Interviewer: The target is a transposase family protein from Streptomyces, possibly a single domain of it. Its sequence is: MGDLFALKDVLFPNDVRMVLDRLTEVDGVVVAEAHSAVPELTCPDCATVSRRVHSRYGRPLAEYPVGGRRVVVKLEVRRFFCNAPDCGRRTFVEQV

The starting design is a 63-residue minibinder: HVSKEESKKRFEETKKKIEKKYEEIMKKAGGSEKSLIRAMFTALIIIAEYYYLYIGYYLGLNQ

What does the site look like?

Designer: It is largely hydrophobic. A target helix bearing Leu7 and Leu11 lies beside strands bearing Leu23, Tyr64, Arg69 and Val73. The binder's first helix meets the target helix, and its second reaches across both regions. Every structure and binding outcome here comes from computation, not experiment.

Interviewer: The first round is Y50I. Binder Tyr50, in the second helix, rests against target Met18, Leu61 and Leu75. Does the change raise, lower or preserve binding?

Designer: It lowers predicted binding, so the start remains the current lead. The variant has no reliable placement on the target. Isoleucine probably lacks the ring's reach across this patch.

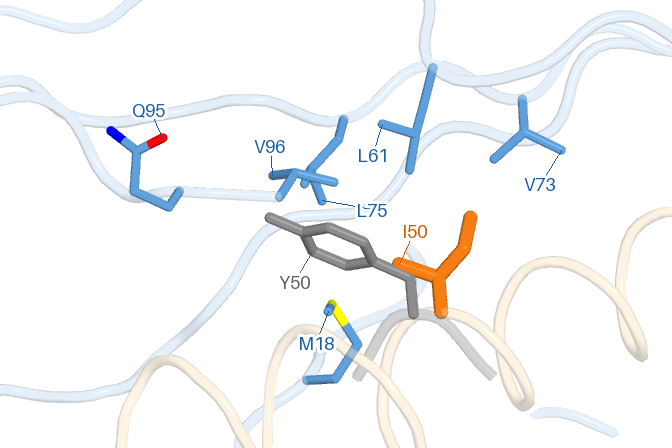
Y50I, with the old side chain gray, the new one orange, and target residues including Met18, Leu61 and Leu75 blue. Each close-up shows one of several predicted models, with close polar atoms joined by dashes; only those that persist from model to model count as bonds in the text.

Interviewer: Next come S35T, A48E and N62E. Binder Ser35 hydrogen-bonds to target Arg69, Ala48 touches target Leu11 and Phe12, and loop residue Asn62 meets target Thr42. Does the variant gain or lose affinity?

Designer: It is predicted to lose affinity, and its placement is uncertain. Burying glutamate among hydrophobic residues could be costly, though no change is isolated.

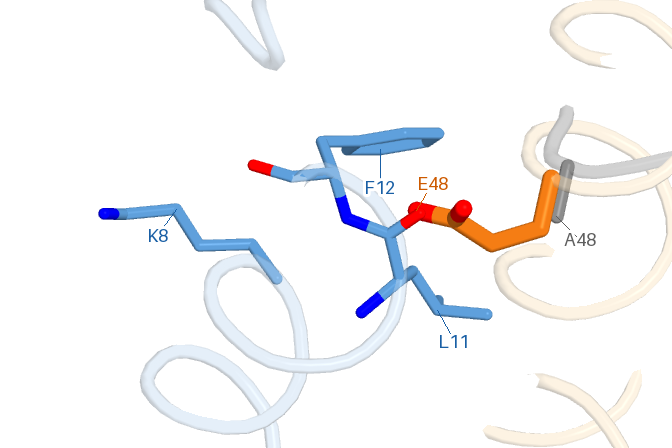
A48E, laid onto the earlier design's pose, near target Lys8, Leu11 and Phe12.

Interviewer: I18A shortens a first-helix side chain that contacts target Leu7, Val10 and Leu11. What happens to predicted affinity?

Designer: It rises, making this the current lead. Ala18 keeps only target Leu11, but binder Phe41, Ile45 and Tyr54 now reach target Leu7, Leu11 and Val96, respectively, while Ile37 leaves target Leu4. Less bulk may let the helices settle differently.

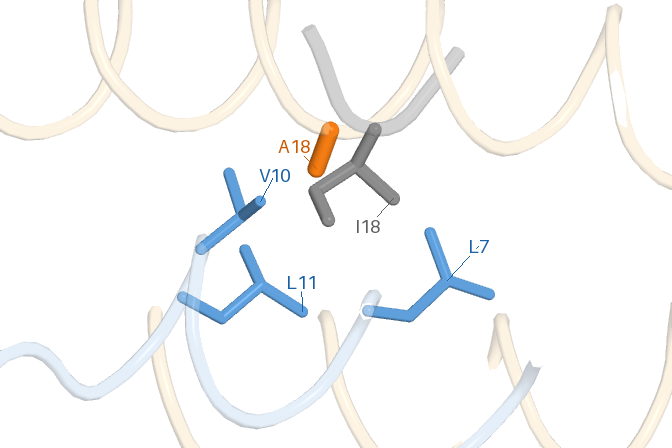
I18A beside target Leu7, Val10 and Leu11.

Interviewer: Take K21Y, L44G and A48G. Binder Lys21 touches target Leu7; in the second helix, Leu44 meets target Leu20 and Leu23, and Ala48 target Leu11 and Phe12. What is expected relative to the current lead?

Designer: Binding is likely much impaired, with no dependable pose. Glycines remove packing surface and tend to loosen helices, although the tyrosine may contribute.

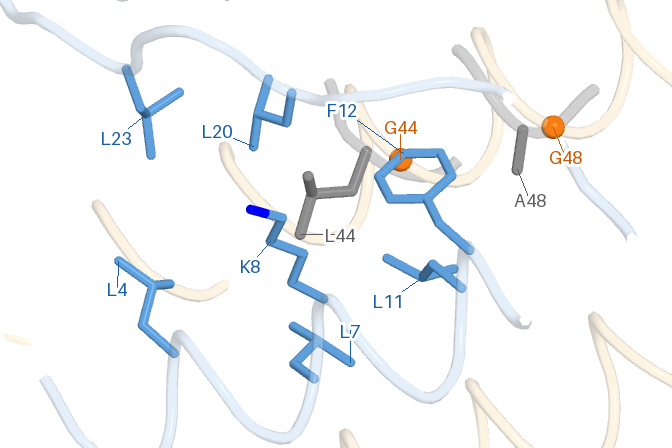
L44G and A48G among target Leu11, Phe12, Leu20 and Leu23.

Interviewer: Evaluate A43D, A48G and L61A. Binder Ala43 grazes target Leu23, Ala32, Val71 and Val73, and Ala48 meets target Leu11 and Phe12. The binder's own Leu61, in a loop, has no lasting contact.

Designer: Computed affinity decreases sharply, and no clear pose emerges. Aspartate would face hydrophobic strands with little to offset its charge, and glycine may compound that.

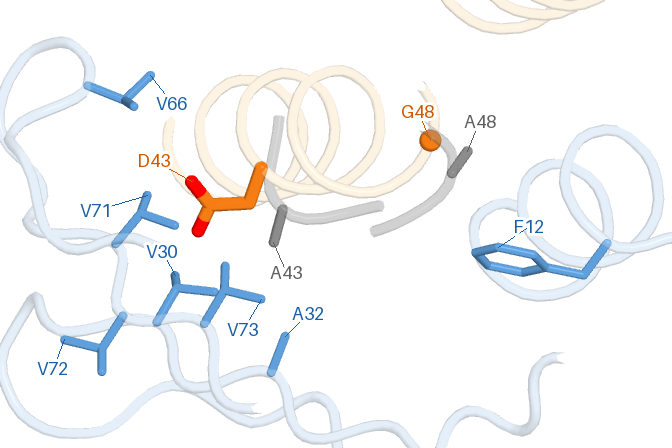
A43D and A48G, laid onto the earlier design's pose, near target Phe12, Ala32, Val71 and Val73.

Interviewer: Binder Lys21 lies against target Leu7, and Leu36, early in the second helix, against target Met1, Glu25 and Arg69. After K21F and L36D, does the design bind more or less avidly?

Designer: Far less avidly, the prediction suggests, with the pose unresolved. Aspartate might sacrifice packing and repel target Glu25, but the phenylalanine's part is unknown.

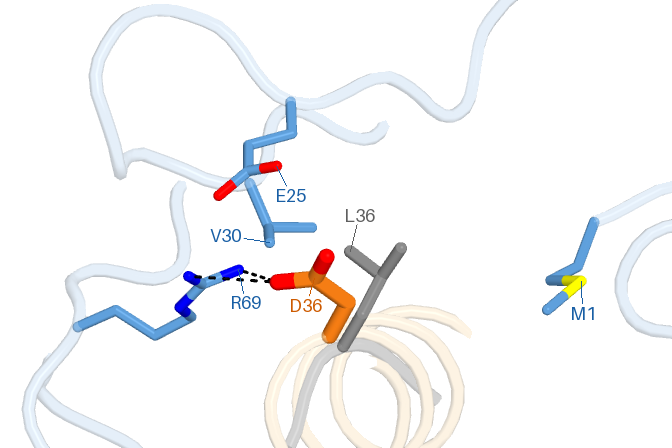
L36D beside target Met1, Glu25, Val30 and Arg69.

Interviewer: Consider M40F with L61R. Binder Met40, in the second helix, contacts target Leu4, Leu23, Thr24 and Val30, while binder Leu61 has no regular partner. Is binding raised, lowered or preserved?

Designer: Roughly preserved in the prediction, so the current lead stays. Phe40 keeps the same neighbors, and Arg61 finds no steady contact. The pocket seems to accommodate a ring.

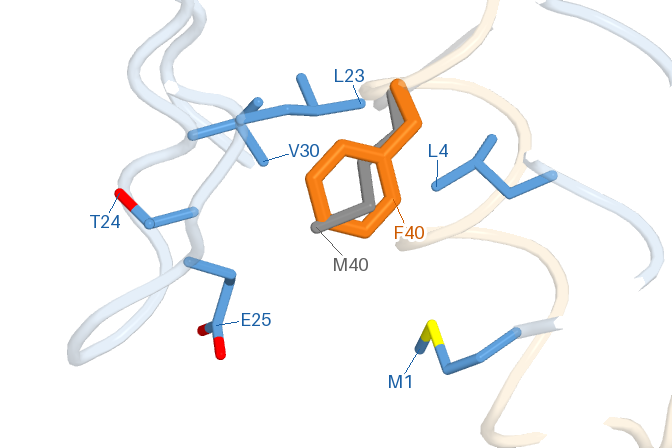
M40F among target Leu4, Leu23, Thr24 and Val30.

Interviewer: M40L and L61W replace that same packed methionine and unengaged leucine. Is affinity gained or lost?

Designer: Modelled affinity drops. Binder Leu40 retains target Leu4, Leu23 and Val30 but misses Thr24, and Trp61 stays unengaged. Leucine's shorter reach may matter, though I can't exclude the tryptophan.

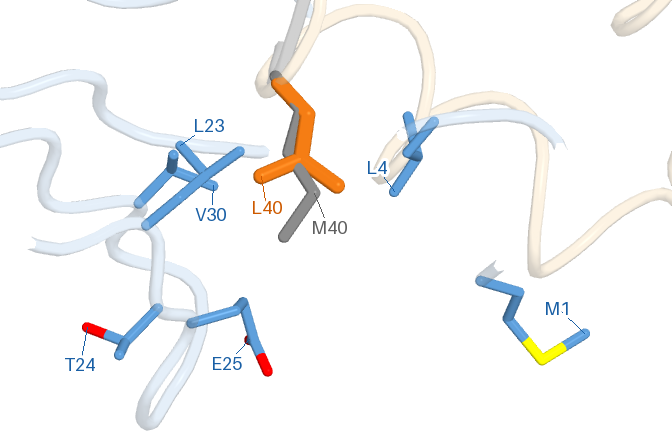
M40L among target Leu4, Leu23, Thr24 and Val30.

Interviewer: A18Q replaces the binder alanine resting on target Leu11. How does predicted affinity respond?

Designer: It falls steeply, leaving no trustworthy pose. Since alanine also outranks isoleucine, space here seems limited, and glutamine adds a polar group that may be hard to bury.

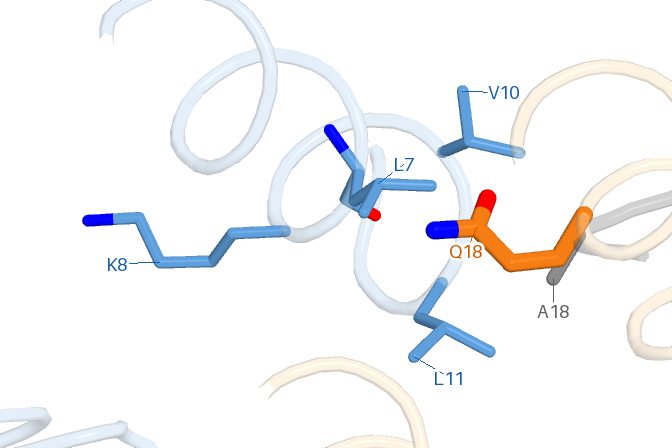
A18Q beside target Leu7, Lys8, Val10 and Leu11.

Interviewer: What do you expect from R38Q with A48L? Binder Arg38 leans on target Val66, and Ala48 on target Leu11 and Phe12.

Designer: Predicted binding is comparable to the current lead, which stays. Both new residues keep those partners. Binder Phe41 replaces Ile45 against target Leu11, and Leu44 gains target Phe12. Position 48 apparently has room for a larger hydrophobic group.

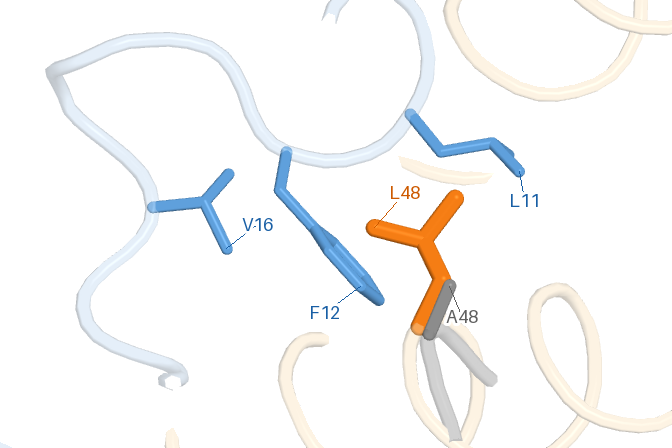
A48L beside target Leu11, Phe12 and Val16.

Interviewer: Evaluate A39L with L44Q. Binder Ala39 sits against target Val30 and Arg69, and Leu44 against target Leu20 and Leu23.

Designer: Computed affinity decreases greatly, and the binder cannot be placed reliably. Leucine could crowd a tight spot, glutamine could suit the target's leucines poorly, or both.

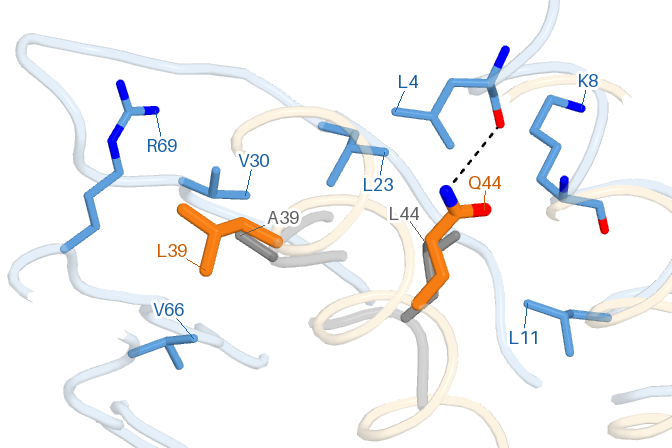
L44Q and A39L near target Leu23, Val30, Val66 and Arg69.

Interviewer: In the binder's first helix, Thr14 touches target Leu11 and Lys21 touches target Leu7. After T14N and K21L, is binding more or less avid?

Designer: More avid, by prediction, and both join I18A in the current lead. Asn14 only brushes the target, while Leu21 covers target Ala6 and Leu7. Binder Ala18 gains target Val10, Leu44 gains target Lys8, and Tyr50 hydrogen-bonds to target Arg59. Leucine plausibly suits this nonpolar helix face better than lysine, but the credit is shared.

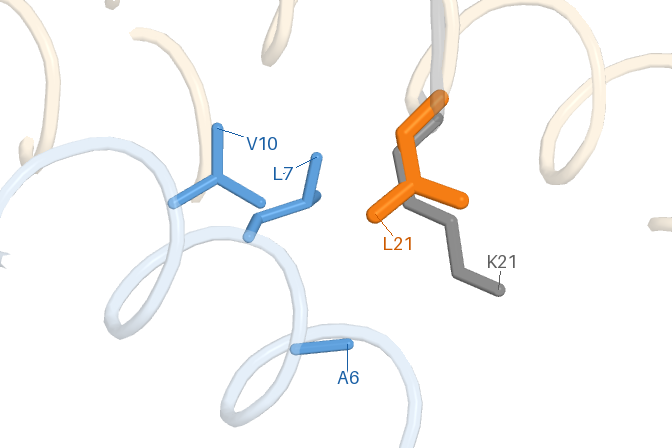
K21L beside target Ala6, Leu7 and Val10.

Interviewer: Consider Y22E with L44I. Binder Tyr22 skims target Leu7, and Leu44 contacts target Lys8, Leu20 and Leu23. Does the pair raise, lower or preserve binding?

Designer: It lowers predicted binding substantially. Glu22 has no stable contact, and Ile44 meets target Leu7 and Leu23 but loses Lys8 and Leu20. Branching nearer the backbone may spoil the fit, though losing the tyrosine could also matter.

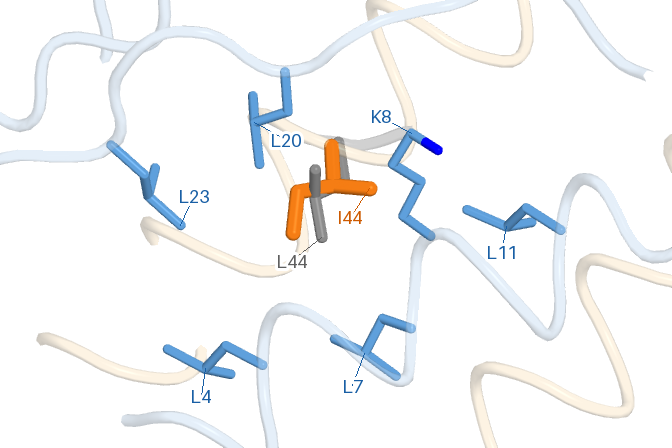
L44I among target Leu7, Lys8, Leu20 and Leu23.

Interviewer: Now R10N, S32E and I46K. Binder Arg10 forms a salt bridge with target Asp15, Ser32 grazes target Arg69, and Ile46 lies on target Leu61, Ala62, Tyr64 and Val73. Does this variant gain or lose affinity?

Designer: It gains predicted affinity, and all three enter the current lead. Asn10 gives up the salt bridge, Glu32 forms one with target Arg69, and Lys46 keeps target Ala62 and Tyr64. Binder Thr42 gains hydrogen bonding to target Tyr64. The new polar contacts may outweigh the losses and binder Glu33's approach to the like-charged target Asp3, but no single change can be credited.

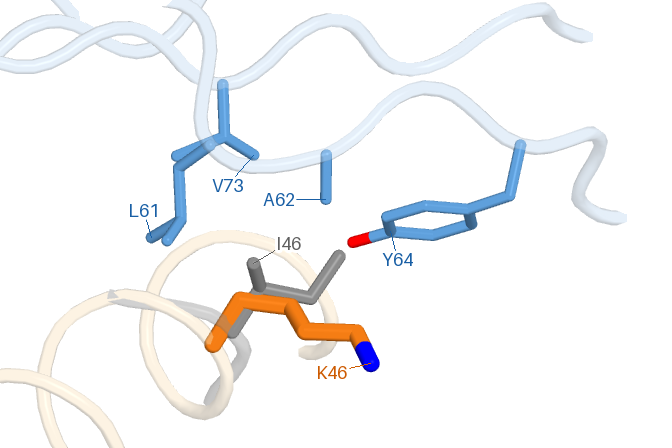
I46K beside target Leu61, Ala62, Tyr64 and Val73.

Interviewer: Describe predicted affinity after A18W, A39Q and I47R. Binder Ala18 touches target Val10 and Leu11, Ala39 target Val66 and Arg69, and Ile47 target Phe12, Met18, Ala34 and Val73.

Designer: It falls a long way, with no convincing pose. Two small side chains become bulky and a charge faces a hydrophobic pocket; any of these might be responsible.

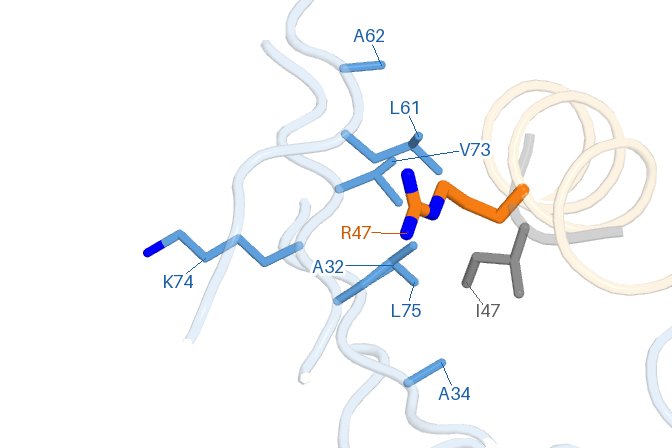
I47R, laid onto the earlier design's pose, near target Ala34, Leu61 and Val73.

Interviewer: What is expected of I25S, Y50T and Y57R? Binder Ile25 contacts target Asp3 and Leu7, Tyr50 contacts target Leu61, Leu75 and Gln95, and loop residue Tyr57 has no consistent partner.

Designer: Binding is expected to be much weaker than the current lead's. Ser25 hydrogen-bonds to target Asp3 but loses Leu7, Thr50 keeps only target Leu61, and Arg57 stays unengaged. The lost hydrophobic coverage probably outweighs the hydrogen bond.

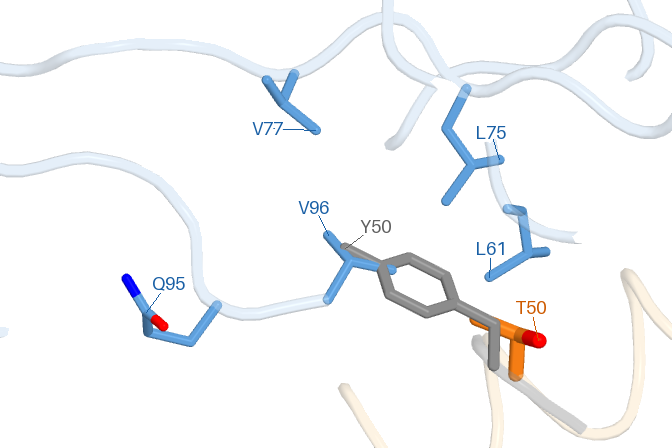
Y50T beside target Leu61, Leu75 and Gln95.

Interviewer: Take I25V, L36K and L44Y. Binder Ile25 meets target Asp3 and Leu7, Leu36 target Glu25 and Arg69, and Leu44 target Lys8, Leu20 and Leu23. Does the variant bind more or less avidly?

Designer: Much less avidly, as modelled, and its placement is unclear. Tyrosine may overfill the leucine's space, and lysine may be repelled by target Arg69, but the effects can't be separated.

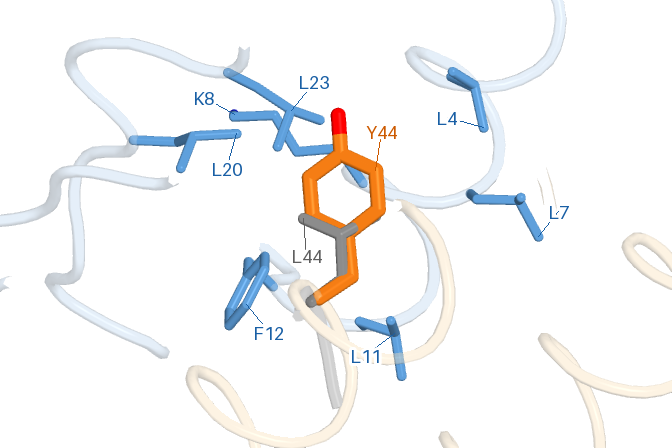
L44Y among target Lys8, Leu11, Leu20 and Leu23.

Interviewer: Which design ranks best overall?

Designer: The one carrying R10N, T14N, I18A, K21L, S32E and I46K. Its predicted binding is far better than the start's, and its interface is modelled with confidence: HVSKEESKKNFEENKKKAEKLYEEIMKKAGGEEKSLIRAMFTALIKIAEYYYLYIGYYLGLNQ

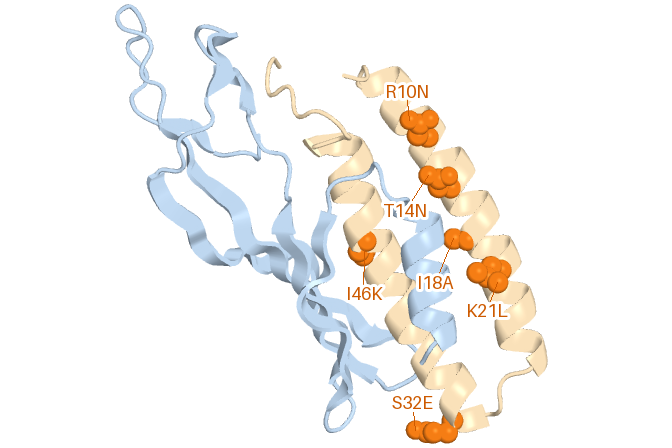
The final complex, with the target pale blue, the binder pale orange, and side chains that differ from the start as orange spheres.

Interviewer: So what does this target want from a binder?

Designer: The predictions favor a hydrophobic face on the binder's second helix: Leu36, methionine or phenylalanine at 40, Leu44 and Ile47, with small alanines at 39 and 43 and alanine or leucine at 48. Binder Tyr50 and Tyr51 extend that face, and Tyr52 hydrogen-bonds to the backbone of target Leu11. Against the target helix, they favor a small Ala18 alongside nonpolar Leu21 and Ile25. Polar groups fit where they have partners: binder Glu32 and Ser35 with target Arg69, and binder Thr42 with target Tyr64. Lysine is accommodated at binder position 46.

They disfavor binders with extra bulk at 18 or 39, charge at 36, 43, 47 or 48, glycine in the second helix, any tested replacement for Leu44, or a short side chain at 50. Only positions 18 and 50 are changed in isolation, so the rest is inferred from combined changes and modelled contacts.